Mutations in a minibinder designed against a Paracoccaceae NYN domain-containing protein

The target is an NYN domain-containing protein from Paracoccaceae.

Target sequence: MFYKDERIAVFIDGKSLFACSKALGFDIDFKLFRKEFSQRGKLNKLSYFTTLVDSEEFSSVKPLVDWLSYNGYNTVTKPVKEYVDTAGRRKVKGNISVEMTIAVLDMVPFVDHIIIVTGDKDFKPLVEAVQQRGTRVSVVSSIRVQPPMLSDDLRRQADNFIELDELRSVIEKPHHGSNGLHQSGKSTAIPDTSFVRGTA

Starting binder sequence: SDDSDDELKEKLYEDAYKYMKKKGINSDEDLEKAMKDPKIRSKLKEFAEQIIMFGGGGLSAKDLEKDNKEAIISVLKKILDYFRRR

Computed backbone of the complex, before any changes:
């Protein structure tokens, strides 16, 4: 799957990754995520793509984006607009697929292997275009959730599929369960929770 | 956990708290009333989900999988309590 000392680039559709990890029920440690792919090859690019709602004073996703930018990720954001549907629920219109596609194609000359973290079939033409340029493509998603997050079309097109649940043991946040290692530390009074909302 | 993880947690909690304060949410009763407004509820859900996925301890992404309304309210109440004590 990964060749010794190959040059790689990783492109993350943040909304897809958040939805996938939420459906699988585990929390991603983004330092461990970066470490894992840095060990699989020469990591020339690690990019995280998400949308931000234009009119928001307080973004739920901006803190993660800022943190990622200080922790070894190139971050790409796109402003999008929200609207309220007929049931009064907030909805957003727009995606970051074009921006991600351009970034991937720009990196093709500089890497041997592109890793795309998404299961969305709309990326099938991108995968084909990268392959036609002589670069291998792996996709990261899951088929262990209901409904499956990886489309059949994308799975068939990619050179490799990496099941996100199989990465759990190496990228999951350390769990300090009932034996209380974190609880005994008293480092903060911050509520005990975690999540990523790498999207809009 | 390391220092950068704690910084992310603190920033997530601060931004959720500032949003709640701007919406007049200062108590558990205010929060329960605010959760009846679908627009405010949707935004509060977004904050809580980010915090649950990145916050560690107690609640996890597994809690979001089953019934996230109770987990969302629990996280937001903890944030209100945390900042009231400061």
């Amino acid at each position: 799957m990964f060749y010794k000392d190959e040059r790689i680039a990783v492109f993350i559709d943040g909304k897809s990754l958040f939805a996938c990890s939420k459906a699988l029920g585990f929390d991603i440690d983004f330092k461990l995520f970066r470490k894992e792919f840095s060990q699989r090859g020469k990591l020339n690019k690690l990019s995280y793509f998400t949308t931000l709602v234009d009119s928001e004073e307080f973004s739920s996703v901006k803190p993660l984006v800022d943190w990622l930018s200080y922790n070894g990720y190139n971050t790409v954001t796109k402003p999008v607009k929200e609207y309220v549907d007929t049931a009064g629920r907030r909805k957003v219109k727009g995606n970051i697929s074009v921006e991600m596609t351009i970034a991937v194609l720009d990196m093709v000359p500089f890497v041997d292997h592109i890793i795309i973290v998404t299961g969305d079939k709309d990326f099938k033409p991108l995968v084909e275009a990268v392959q036609q340029r002589g670069t291998r493509v792996s996709v990261v998603s899951s088929i262990r959730v209901q409904p499956p997050m990886l489309s059949d079309d994308l799975r068939r097109q990619a050179d490799n599929f990496i099941e996100l649940d199989e990465l759990r043991s190496v990228i999951e946040k350390p769990h300090h369960g009932s034996n209380g290692l974190h609880q005994s530390g008293k480092s903060t009074a911050i509520p005990d929770t975690s999540f990523v909302r790498g999207t809009a | 956990s390391d220092d950068s993880d704690d910084e992310l947690k603190e920033k997530l909690y601060e931004d959720a708290y500032k949003y709640m304060k701007k919406k007049g949410i200062n108590s558990d009763e205010d929060l329960e009333k605010a959760m009846k407004d679908p627009k405010i509820r949707s935004k509060l859900k977004e904050f809580a989900e980010q915090i649950i996925m990145f916050g560690g301890g107690g609640l996890s992404a597994k809690d979001l999988e089953k019934d996230n309304k109770e987990a969302i309210i629990s996280v937001l109440k903890k944030i209100l309590d945390y900042f009231r004590r400061r």

All structures and binding effects described here are computed, and none has been tested by experiment.

The first design carries L12->M in binder helix 1, where leucine packs against target P63. The mutation is computed to be strongly favorable, and this design becomes the parent sequence. Methionine keeps the P63 contact while the binder shifts position. Its flexible side chain may fit better, although the contacts do not explain so large an effect.

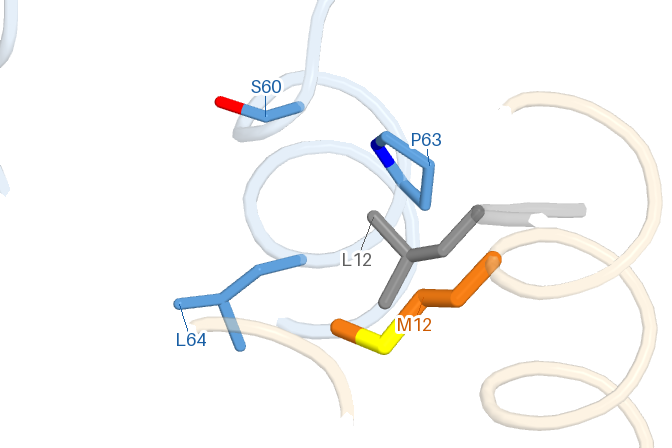
L12->M beside target S60, P63 and L64, with the old side chain gray, the new one orange and target residues blue. In every panel, a dashed line is a polar contact in that particular model; a bond that most other predictions lack is treated as absent in the text.

M53->F replaces a helix 3 methionine that lies against target F18, S21 and K22. The result is a large predicted loss. Phenylalanine retains F18 and K22 but loses S21 as the binder moves, suggesting that a rigid ring fits this site poorly.

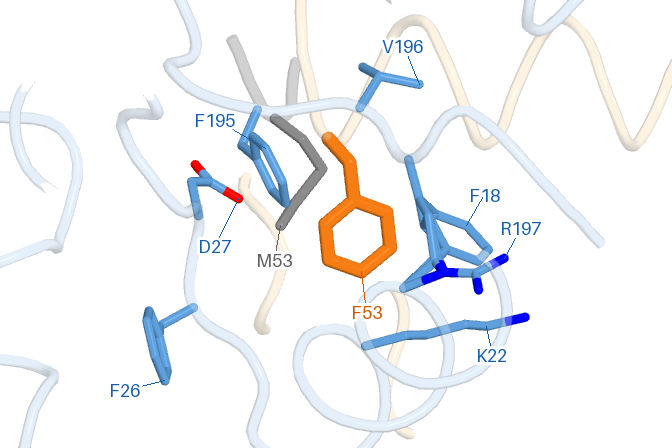
M53->F with target F18, K22, F26 and D27.

In helix 1, Y19->D alters a tyrosine that rests on target F58. This is computed to be strongly unfavorable. No reliable binding arrangement emerges, plausibly because a short, charged side chain cannot replace aromatic packing.

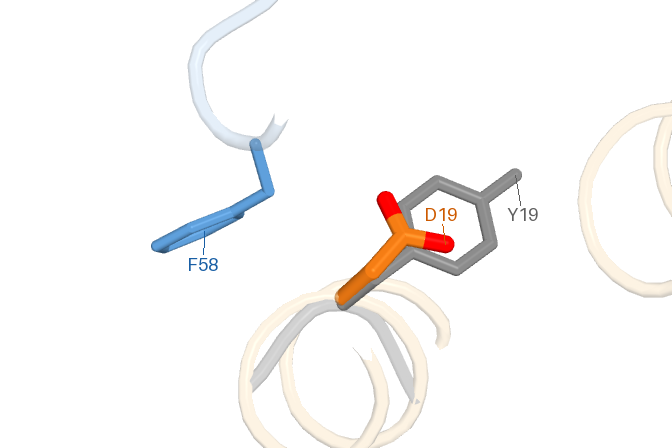
Y19->D near target F58, with the variant overlaid on the earlier pose.

Q50->T/K62->L changes a helix 3 glutamine touching target F18 and S60, and a helix 4 lysine that grazes target G25. The pair gives a predicted loss. Threonine keeps only S60, and leucine makes no lasting contact. Shorter reach at position 50 may be responsible, but the mutations are not separated.

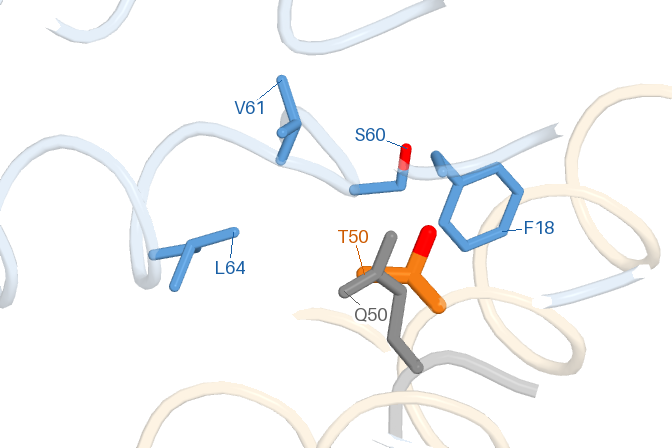
Q50->T with target F18, S60, V61 and L64.

Y13->M replaces a helix 1 tyrosine with no persistent target contact in the parent sequence. Predicted binding is essentially unchanged, and the mutation is not kept. Methionine also stays clear of the target, which probably explains the tolerance.

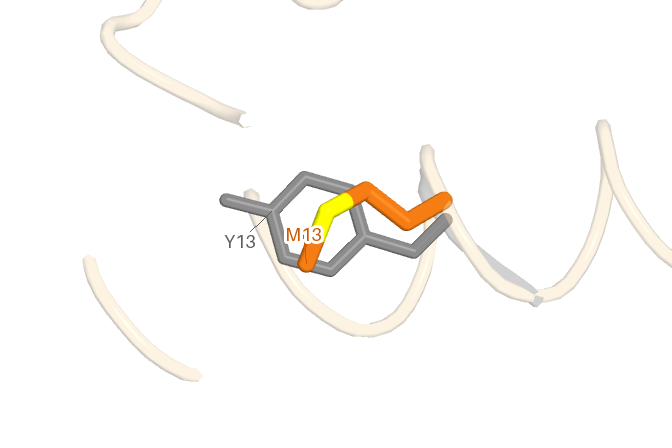
Y13->M with the old binder overlaid on the new pose and no target residue close enough to draw.

L8->Q affects a helix 1 leucine nestled against target P63, L64 and W67. A large predicted loss follows, and the complex can no longer be modeled with confidence. A polar amide is probably ill suited to this hydrophobic patch.

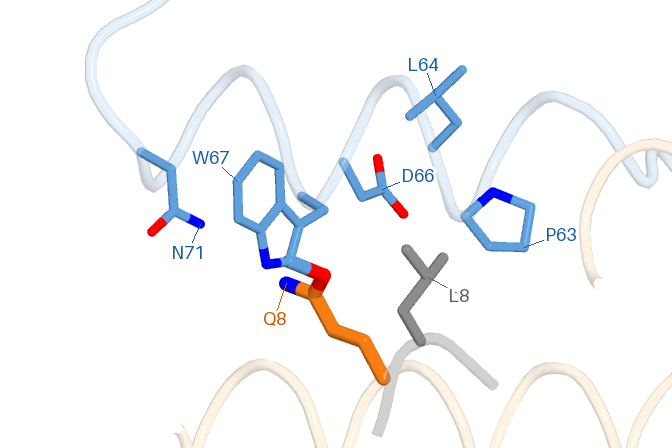
L8->Q with target P63, L64 and W67.

At the binder's N-terminus, S1->G/D6->K changes a serine that brushes target R197 and an aspartate without a stable contact. The computed effect is neutral, so the parent sequence stands. Glycine makes no steady contact and lysine only skims target S194, suggesting that both positions are peripheral.

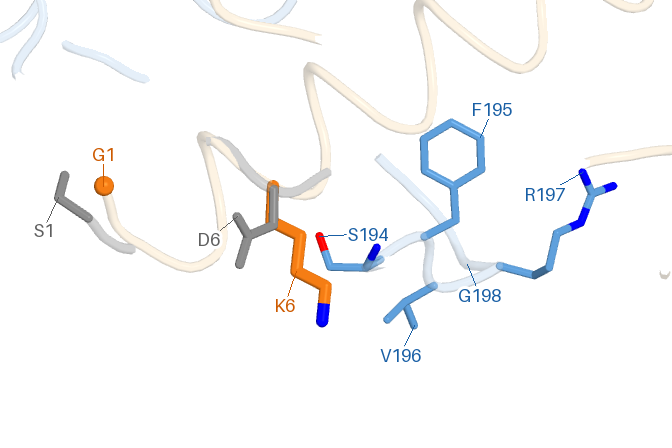
S1->G/D6->K near target S194, F195 and R197.

E65->Q removes the charge from a helix 4 glutamate that lightly touches target L24 and G25. It is computed to be favorable and joins the parent sequence. Glutamine hydrogen-bonds to the backbone of target A23, likely because its amide can donate to a carbonyl oxygen, which a carboxylate cannot.

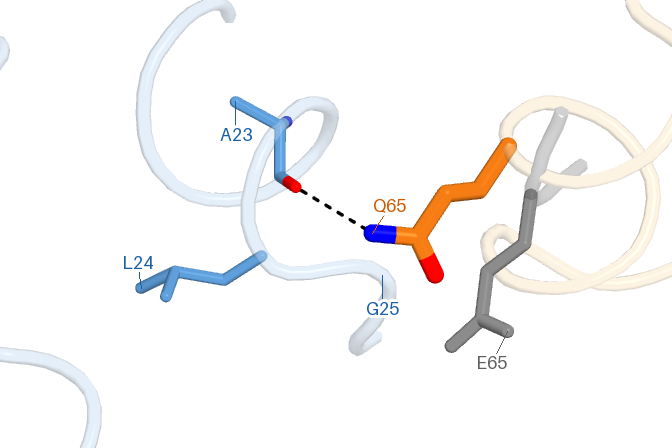
E65->Q with target A23, L24 and G25.

The next design is E46->M/L64->V. Binder E46, in helix 3, forms a salt bridge with target R90 and a hydrogen bond with target S60, while lying near the like-charged target E56. Binder L64, in helix 4, packs against target K22. The combination is computed to be strongly unfavorable and yields no dependable pose. Methionine cannot reproduce the glutamate's polar bonds, though the shorter valine may also contribute.

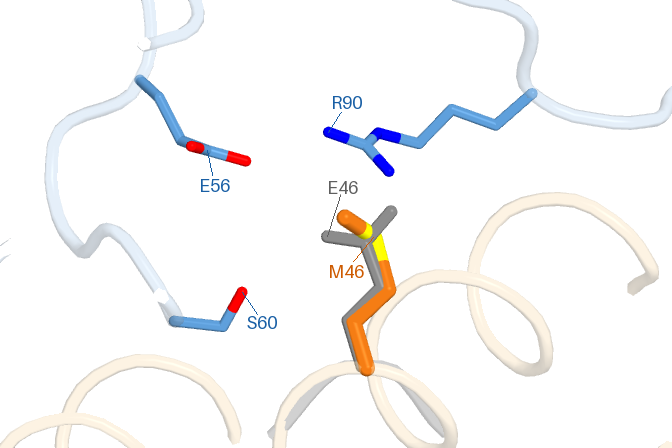
E46->M near target E56, S60 and R90, with the variant overlaid on the earlier pose.

M53->F is now applied to the parent sequence containing Q65, where methionine still touches target F18, S21 and K22. The predicted loss is again large. The ring exchanges K22 for target I28 and F30, and binder Q50 loses target F18. These new hydrophobic contacts seem not to compensate for disturbing the surrounding packing.

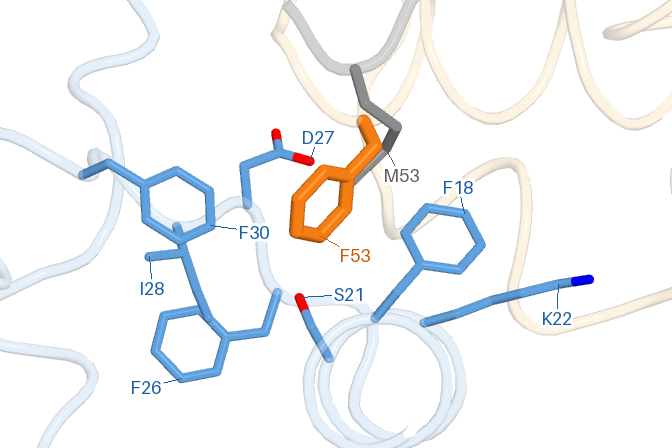
M53->F with target F18, S21, K22, I28 and F30.

D15->N modifies a helix 1 aspartate in marginal contact with target F58, S59 and P63. It brings a predicted gain and is carried forward. Asparagine hydrogen-bonds to the backbone of target S59. As at position 65, a neutral amide appears to suit exposed backbone better than an acid.

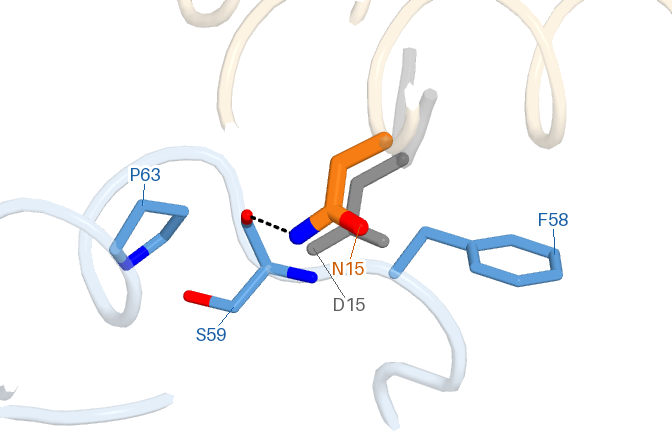
D15->N with target F58, S59 and P63.

In Q50->M/A61->P, the glutamine initially touches target F18 and S60, while the helix 4 alanine packs on target G25 and F26 and forms a backbone hydrogen bond with target D27. The pair is computed to be favorable, and both mutations enter the parent sequence. Methionine keeps the glutamine's partners and adds target V61 and L64. Proline, which lacks a backbone NH, gives up the hydrogen bond but packs against G25, F26 and D27. Broader nonpolar packing is a plausible cause, though neither mutation can be credited alone.

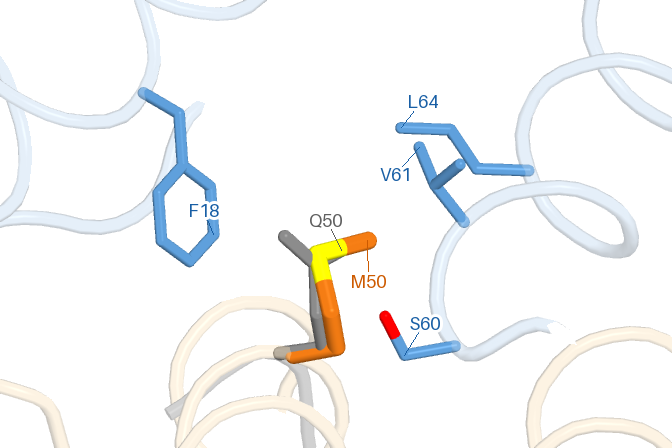
Q50->M with target F18, S60, V61 and L64.

P38->S/Y82->V replaces a helix 3 proline lying against target R89 and a helix 5 tyrosine that grazes target I190, D192 and F195. This design shows a predicted loss. Serine hydrogen-bonds to the backbone of target G88, but valine has no steady partner, and binder S4, K11 and E49 lose contacts as the pose shifts. The cost may come from this rearrangement, which either mutation could cause.

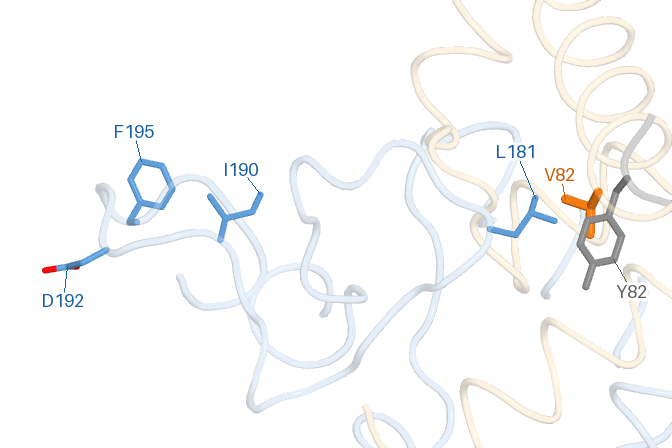
Y82->V with target I190, D192 and F195.

M53->H substitutes histidine for the methionine against target F18, S21 and K22. The change is computed to be unfavorable. Despite a new backbone-to-backbone hydrogen bond with target I28, the residue loses S21, and binder L64 leaves target K22. Together with the phenylalanine designs, this suggests that the site prefers a flexible chain to a ring.

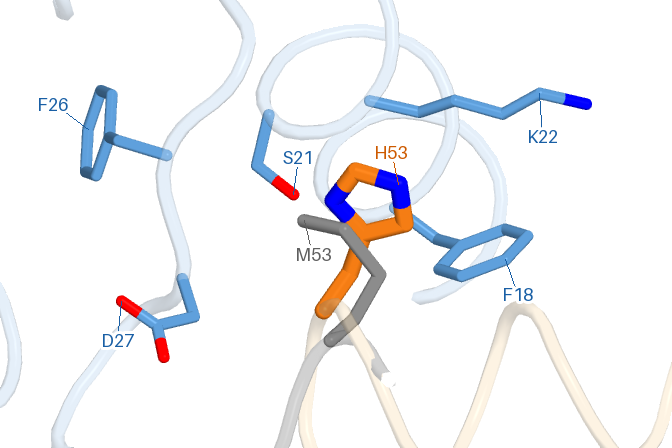
M53->H with target F18, S21 and K22.

D81->T changes a helix 5 aspartate that has no sustained target contact. Predicted binding stays about level, and the aspartate is retained. Threonine likewise finds no partner, consistent with a position outside the interface.

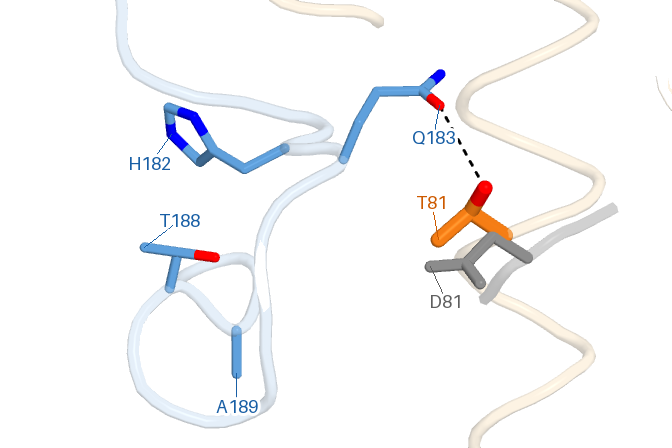
D81->T near target H182, Q183, T188 and A189.

L8->V shortens the leucine that contacts target P63, L64 and W67. There is little computed change, and the parent sequence is kept. Valine holds P63 and W67, while binder M12 picks up target L64. Set beside the glutamine design, this implies that hydrophobicity matters more here than exact size.

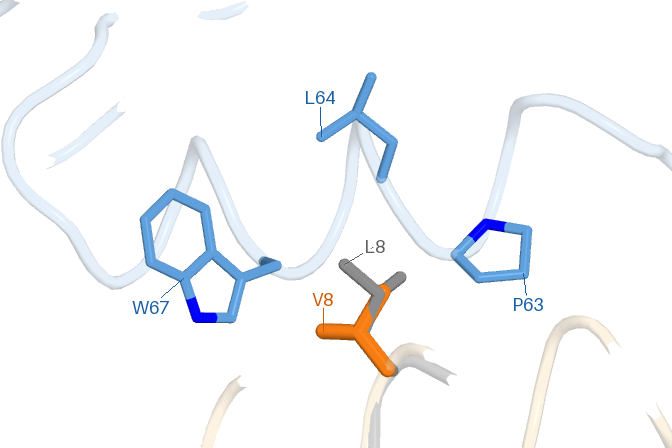
L8->V with target P63, L64 and W67.

K43->E/E49->N alters helix 3 at both positions. Binder K43 forms a salt bridge with target E56 and packs near the like-charged target R90, while binder E49 packs on target F18 and forms a salt bridge with target K22. The outcome is a large predicted loss. The new glutamate sits near the like-charged target E82, and asparagine scarcely reaches F18 or K22. Losing the salt bridges is the likely cause, although their separate contributions are unknown.

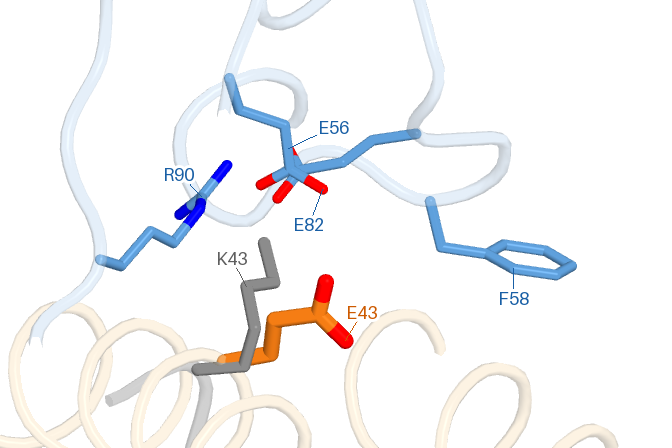
K43->E with target E56, F58, E82 and R90.

The best design overall carries L12->M/D15->N/Q50->M/A61->P/E65->Q. It has a confidently modeled interface and a large predicted gain over the starting binder.

Final binder sequence: SDDSDDELKEKMYENAYKYMKKKGINSDEDLEKAMKDPKIRSKLKEFAEMIIMFGGGGLSPKDLQKDNKEAIISVLKKILDYFRRR

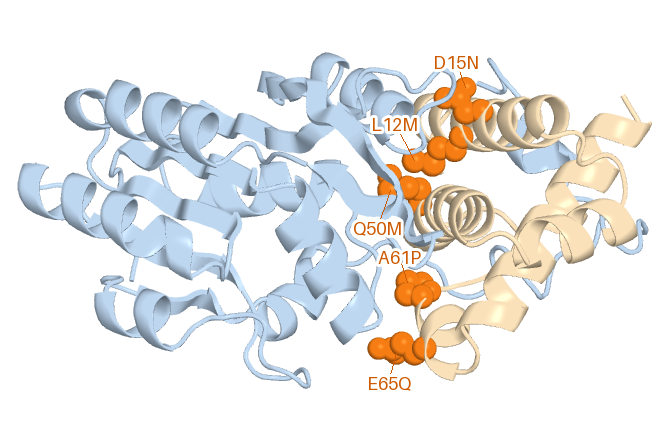
The final complex, with the target pale blue, the binder pale orange and side chains that differ from the start shown as orange spheres.

For this target, the predictions favor a nonpolar core built from binder helices 1 and 3. Target P63, L64 and W67 are best met by leucine or valine at binder position 8, with methionine at 12 against P63. Target F58 is covered by binder Y19 and F47, the latter never varied. Around target F18, the favored arrangement has flexible methionine at 53 and also at 50, where it was introduced only together with proline at 61.

Around this core, the predictions favor neutral amides at binder positions 15 and 65, bonding to the backbone of target S59 and A23. They also support keeping binder K43, E46 and E49 paired with target E56, R90 and K22, respectively, although each was changed only alongside another mutation. Binder positions 1, 6, 13 and 81 tolerate the substitutions tried. The changes to avoid, on these computed results, are a polar residue at 8, an acid at 19, a ring at 53 and disruption of the helix 3 salt bridges.